Client: What surface does the binder cover on this CheW-like domain-containing protein from Geoalkalibacter subterraneus?

The target: MQASSQQILIFGLGEEWYGLEIDEVQEVVAAPRLHPVPRAPCCLSHAINFHGRVVVVLDLPAWLGFERGKRDPRVIVLSAPSAGLALAVDRVGRIVPLEDDAVMPCESEEDARAFIRGVFDHQGRMINLLDTDRLLASLRQDANLRGGTPAHECSDS

The starting minibinder: NEDEDFKKFFKELLKNPDFRDEARSLFRRNGSSEAIEEAVKSVNVDDLSEEDAQEFFQLFLKLILYQ

The two are predicted to dock like this:
Amino acid sequence: MQASSQQILIFGLGEEWYGLEIDEVQEVVAAPRLHPVPRAPCCLSHAINFHGRVVVVLDLPAWLGFERGKRDPRVIVLSAPSAGLALAVDRVGRIVPLEDDAVMPCESEEDARAFIRGVFDHQGRMINLLDTDRLLASLRQDANLRGGTPAHECSDS
Amino acid sequence: NEDEDFKKFFKELLKNPDFRDEARSLFRRNGSSEAIEEAVKSVNVDDLSEEDAQEFFQLFLKLILYQ
Repeated sequence: MQASSQQILIFGLGEEWYGLEIDEVQEVVAAPRLHPVPRAPCCLSHAINFHGRVVVVLDLPAWLGFERGKRDPRVIVLSAPSAGLALAVDRVGRIVPLEDDAVMPCESEEDARAFIRGVFDHQGRMINLLDTDRLLASLRQDANLRGGTPAHECSDS
Repeated sequence: NEDEDFKKFFKELLKNPDFRDEARSLFRRNGSSEAIEEAVKSVNVDDLSEEDAQEFFQLFLKLILYQ
């Protein structure tokens, strides 16, 4: 008998929808106090105190080049091994069930970023399913973050 | 300002001895200056020179993301 469904946290970036398996989410924190990190790349420019630990907040829409807008005040803290990272997003959505056989491969290589492991339909919306280990690896290898990113590249337009 | 806010934030975290020991170890392995190692050990980051403070912020990012 196959396993039932995964639980997926849905969130929005621009007009697109993304998902994380709930196993990859440590906690969704409501409106934490954000502390600027001096000289950090603009996509990684804030940190929070999460239960006595430091967690840096990735501005995911900015990193991926979406238009600047008001972020959801909630922050998605990731599970180990990515526990030092949290995501800021445009909208935090619901948790939905997902059957393993409902996940489809990305339709093109342009849509298949290294950290997207597949897509699924939920109520007429295509949801891009993230892999947080791949996300962290992609972030660590981003040359724009290693030497500082010009403000223009981390802001809208 | 942002430097002062971050120093206060990090200083509160350093009051946790487990975090302090982890930070000391990581900073030493990444070639931190003796001034930074002592500041972390003594929970006293306020006296860092401007050059040491800059190094400290860069090591903090490595602590979180590039380890």

Consultant: Mainly the target's loop from R33 to A40 and the nearby stretch from A47 to V56, reaching out to G84 and R140. The binder's first and fourth helices supply most contacts. All structures and outcomes here are computer predictions, not measurements.

Client: What does E2L/F60Y/L65N do? The binder's E2 rests on the target's P36, F60 meets V37 and V54, and L65 makes a backbone hydrogen bond to R140.

Consultant: It ranks far lower than the start, with no reliable binding mode. Adding polar groups at 60 and 65, beside largely nonpolar surface, may be costly.

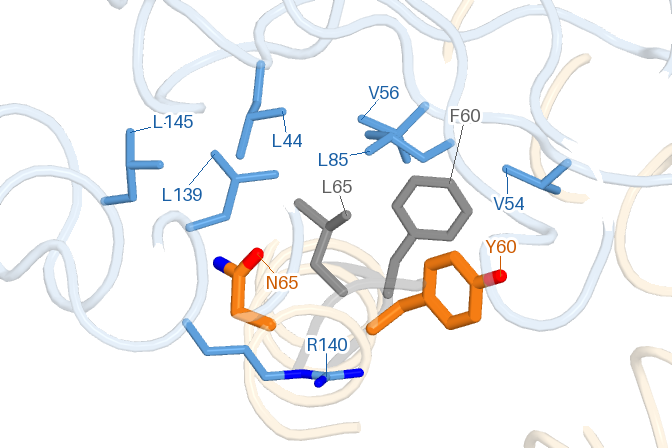
L65N and F60Y near target V54, L139 and R140, with old side chains gray, new ones orange and target residues blue. Dashes in these pictures mark polar contacts in a single prediction; the text counts only contacts that most of the models share.

Client: And F9L/L13V/Q58M? F9 covers the target's H35, A47, I48, N49 and V54, L13 touches R53 and V54, and Q58 grazes R39.

Consultant: A predicted gain makes this the best design so far. L9 keeps H35, A47 and N49, V13 adds N49 and G52, and M58 brushes P41. Smaller side chains may let the helix settle closer, since the binder's F10 now reaches V54 and its E12 hydrogen-bonds to N49.

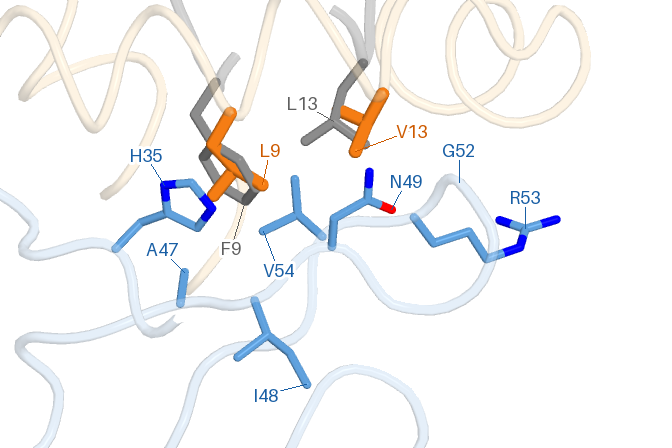
F9L and L13V with target H35, A47, N49 and V54.

Client: From there, L9E/M58F/Y66D? L9 and M58 sit as you describe, while Y66 leans on the target's R140 and hydrogen-bonds to N144.

Consultant: The predicted loss is large, and the pose becomes uncertain. Burying a charge in L9's place is a plausible cause, though losing Y66's ring could contribute.

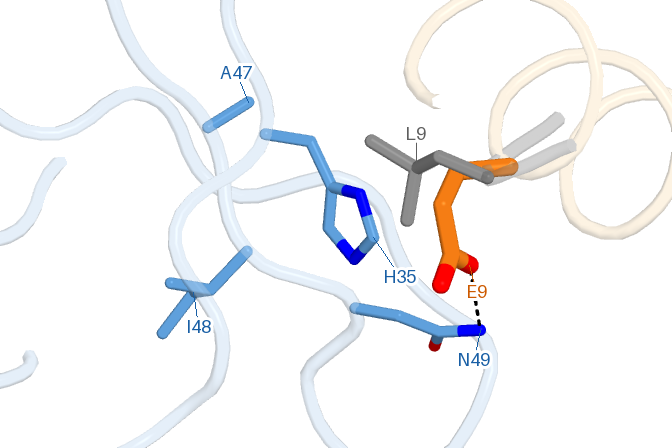
L9E with target H35, A47, I48 and N49.

Client: What about E2D/D3A/F60I? The old residues touch the target's P36, P38 and V54, respectively.

Consultant: This mutant ranks higher and is carried forward. D2 and I60 keep their partners, A3 only skims P38, and the binder's E50 gains contact with P38. The V54 contact evidently needs no ring, but which replacement helps is unclear.

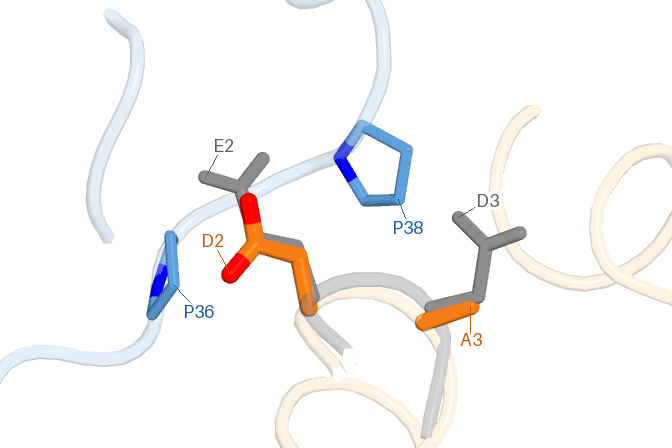
E2D and D3A with target P36 and P38.

Client: How does N16L/I64H fare? N16 hydrogen-bonds to the backbone of the target's G52, and I64 lies against V56 and G84.

Consultant: Far lower, without a dependable pose. Leucine's side chain cannot make that bond, and histidine puts a polar ring on a nonpolar patch. Either might be responsible.

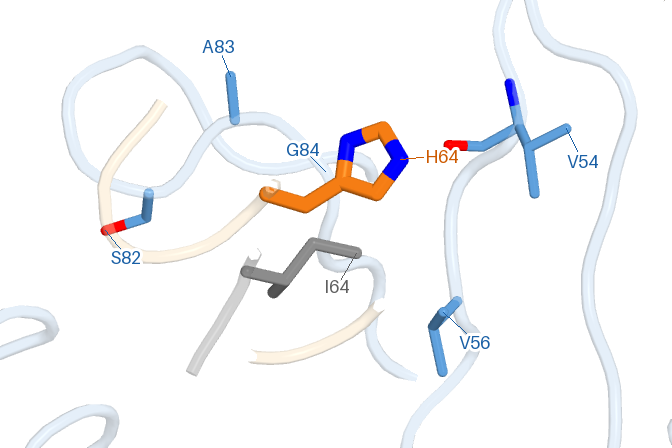
I64H with target V56, A83 and G84.

Client: Take V13I/F57L. V13 nestles among the target's N49, G52, R53 and V54, and F57 spans V37 and V56.

Consultant: That brings a large predicted loss and no convincing placement. Both replacements stay hydrophobic, so shape probably matters: isoleucine may crowd its site, or leucine may underfill the ring's space.

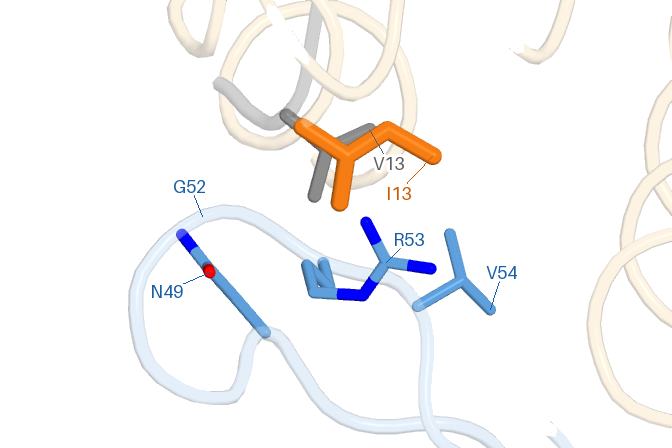
V13I laid onto the earlier design's pose, with target N49, G52, R53 and V54.

Client: And K8E/I64V? K8 sits near the target's similarly charged R33, and I64 contacts V56 and G84.

Consultant: It ranks higher, becoming the best design so far. E8 forms a salt bridge with R33, while V64 meets G84 and L85. Turning repulsion into attraction is the likeliest explanation, though valine may help too.

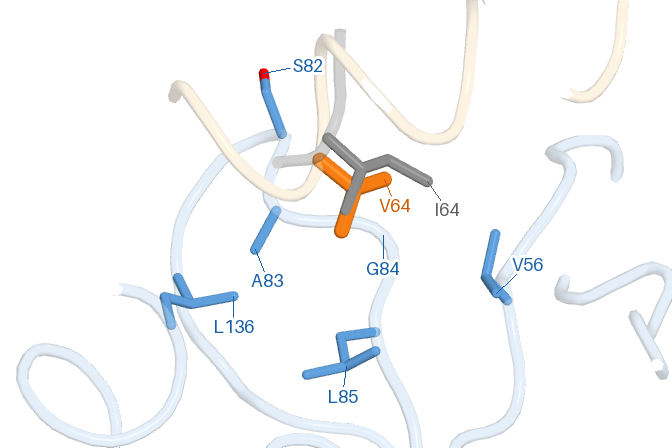
I64V with target V56, G84 and L85.

Client: What comes of D18V/I60A/V64S? D18 grazes the target's R53, I60 touches V54, and V64 meets G84 and L85.

Consultant: A large predicted loss. V18 still grazes R53, but A60 has no lasting contact, and the binder's E50 loses a salt bridge to R39. S64 hydrogen-bonds to G84's backbone yet leaves L85. One new bond seemingly cannot replace the lost hydrophobic contact.

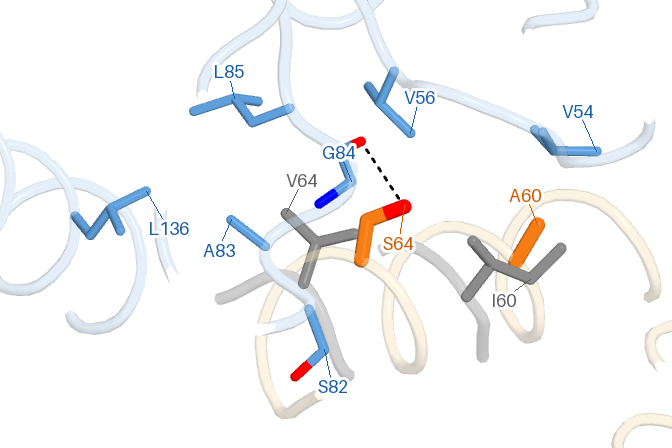
V64S and I60A with target V54, G84 and L85.

Client: Consider F6W/F19L/E22K/Y66M. F6 covers the target's V37 and P38, F19 touches V54, E22 pairs with R53, and Y66 rests against R140.

Consultant: The mutant ranks far lower, with no settled pose. Lysine would be expected to repel R53, but three aromatic side chains change as well, so the cause stays open.

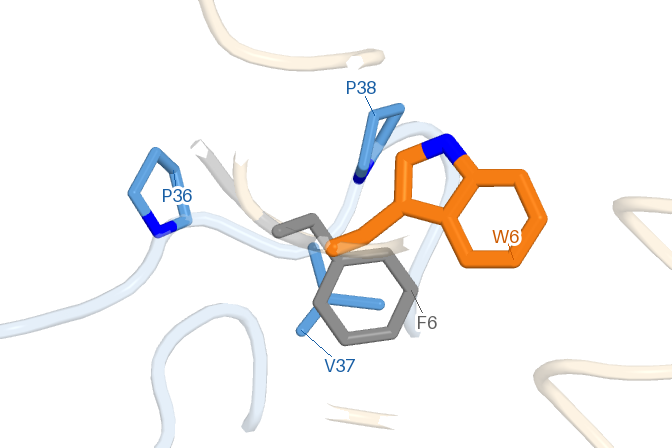
F6W with target P36, V37 and P38.

Client: What of F6H/F10M/E12R? F6 lies over the target's V37 and P38, F10 touches V54, and E12 hydrogen-bonds to N49.

Consultant: The predicted loss is large and the placement unreliable. Histidine is more polar than phenylalanine, methionine more flexible, and arginine adds positive charge facing an arginine-rich surface. Any of these could hurt.

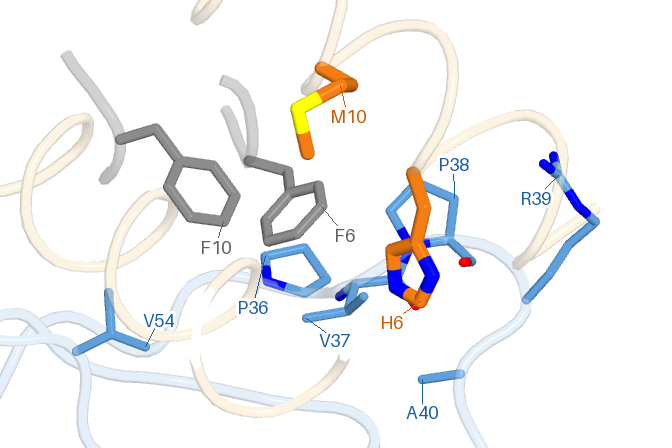
F6H and F10M laid onto the earlier design's pose, with target V37, P38 and V54.

Client: And A3V/E12I/E22Q? A3 skims the target's P38, E12 bonds to N49, and E22 forms a salt bridge with R53.

Consultant: This ranks far lower. All three new residues merely brush those partners. Losing the hydrogen bond and the salt bridge together probably explains it, as glutamine keeps glutamate's shape without its charge.

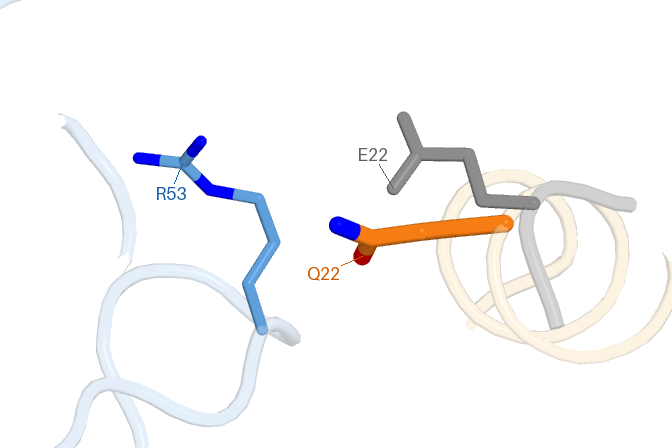
E22Q with target R53.

Client: How about D5E/A53L/Q54S/L63H? D5 pairs with the target's R33 and hydrogen-bonds to H35, and Q54 hydrogen-bonds to R39. A53 and L63 make no regular contact.

Consultant: It ranks higher and takes over as the best design so far. E5 keeps the salt bridge and a backbone bond to H35, and adds P36. On the binder, L53 grazes the target's P38 and D2 now reaches it, while S54 touches R39 without hydrogen bonds and H63 stays clear. Fuller coverage of the prolines may be the benefit.

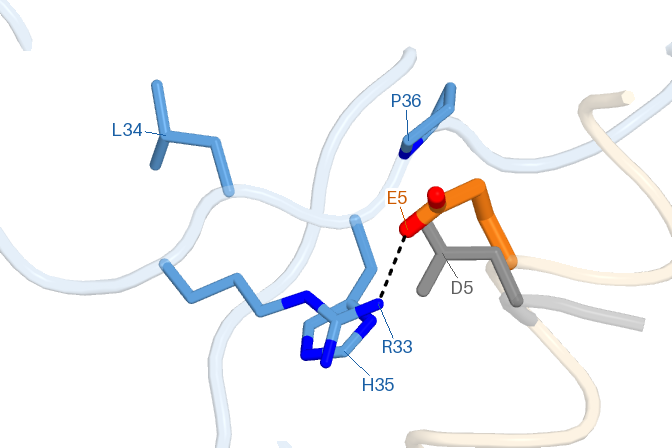
D5E with target R33, H35 and P36.

Client: What happens with N16Y/S54E/V64D? N16 bonds to the target's G52, S54 touches R39, and V64 meets G84 and L85.

Consultant: A large predicted loss, with no trustworthy pose. Glutamate might suit R39, so I suspect the charge placed against L85, or the bulky ring replacing N16.

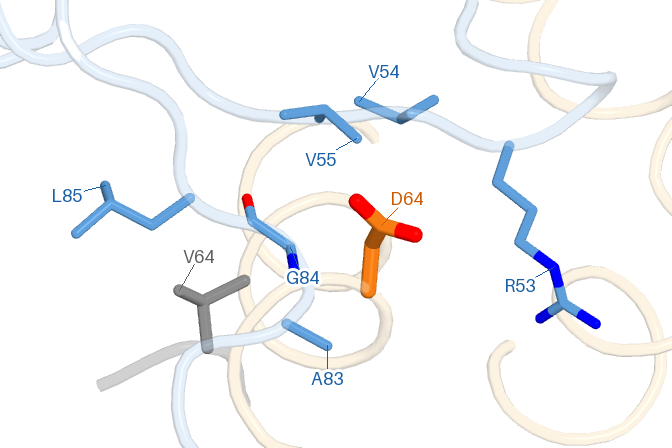
V64D laid onto the earlier design's pose, with target V54, G84 and L85.

Client: And E50K/E51D/S54A? E50 touches the target's P38 and pairs with R39, which E51 grazes and S54 contacts.

Consultant: The ranking is about level, so the best design so far stays. K50 keeps P38 and A54 keeps R39, while D51 takes over the salt bridge, perhaps offsetting the charge reversal at 50.

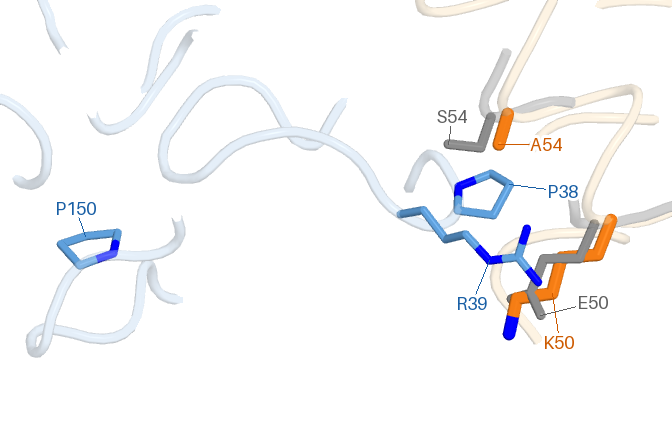
E50K and S54A with target P38 and R39.

Client: Where does V13I/E51K/M58L/Q67I land? V13 contacts the target's N49 and G52 through V54, and M58 touches P41. E51 grazes R39, and Q67 grazes P81.

Consultant: It ranks lower. The new residues keep those partners, and I67 also brushes R140. However, the binder's L9 loses contacts it has by now with I48 and V54, and N16 stops nestling against G52. Isoleucine may push the helix outward. Since a pose survives here, F57L may have contributed to the larger loss seen with V13I/F57L.

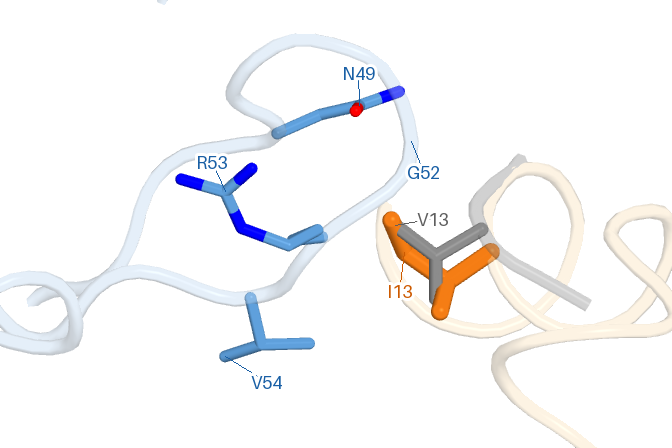
V13I with target N49, G52, R53 and V54.

Client: What about L9Y/E22N/L61Y? L9 covers the target's H35, A47 through N49, and V54. E22 pairs with R53, and L61 meets P41, L44 and V56.

Consultant: The predicted loss is large. Y9 retains only V54, N22 loses R53, and Y61 shifts to V37, A40 and L44. The binder's V13 also loses N49, G52 and R53, suggesting that tyrosine's bulk displaces the first helix.

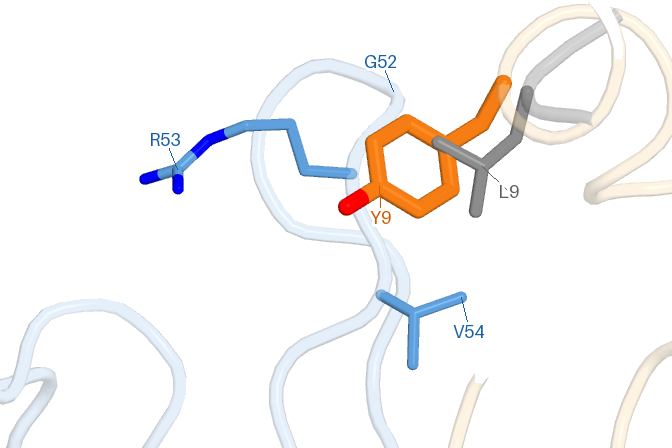
L9Y with the old binder laid onto the new pose, beside target G52, R53 and V54.

Client: And N1S/V43I/F56I? None of these binder residues has a consistent target contact.

Consultant: This mutant ranks higher and is kept. The new residues also stay off the target. The binder's E5 gains a hydrogen bond to H35 and F19 reaches R53, while L9 loses V54. The contacts offer no clear explanation, so the effect may be indirect.

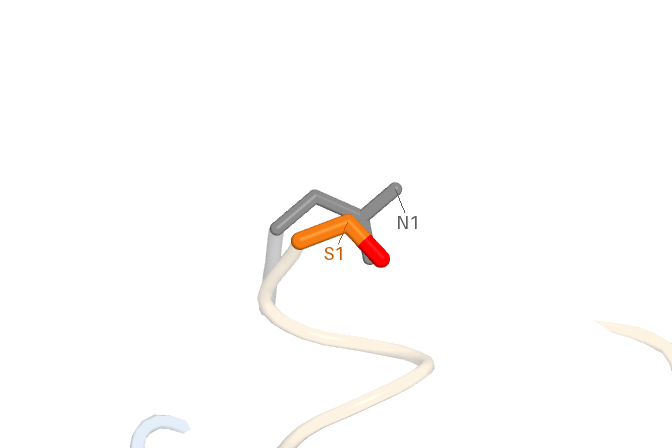
N1S, with no target residue close enough to be drawn.

Client: Which design is best overall?

Consultant: That last mutant, which ranks far higher than the start and has a confidently predicted interface. It carries F9L/L13V/Q58M, E2D/D3A/F60I, K8E/I64V, D5E/A53L/Q54S/L63H and N1S/V43I/F56I.

Its sequence: SDAEEFKELFKEVLKNPDFRDEARSLFRRNGSSEAIEEAVKSINVDDLSEEDLSEIFMLILKHVLYQ

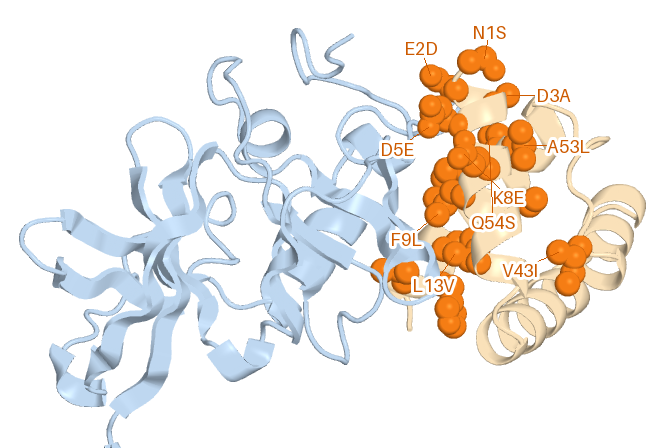
The whole final complex, target pale blue and binder pale orange, with side chains that differ from the start as orange spheres.

Client: So what does this target want from a binder?

Consultant: The predictions favor a snug hydrophobic center bordered by acidic residues, though grouped replacements leave each position's role an inference. Compact nonpolar side chains suit the binder's L9 and V13 along the target's A47 to V54, I60 against V54, and V64 against G84 and L85. The best design also keeps F6 and F57 around V37, F19 by V54, L61 by L44 and V56, and Y66 by R140.

At the rim, they favor the binder's E5 and E8 facing R33, E22 facing R53, an acid at 50 or 51 for R39, and N16 bonding to G52. They disfavor charge or tyrosine at 9, extra bulk at 13, alanine or tyrosine at 60, polar residues at 64, and giving up the hydrogen-bonding side chains at 12 and 16 or the negative charge at 22.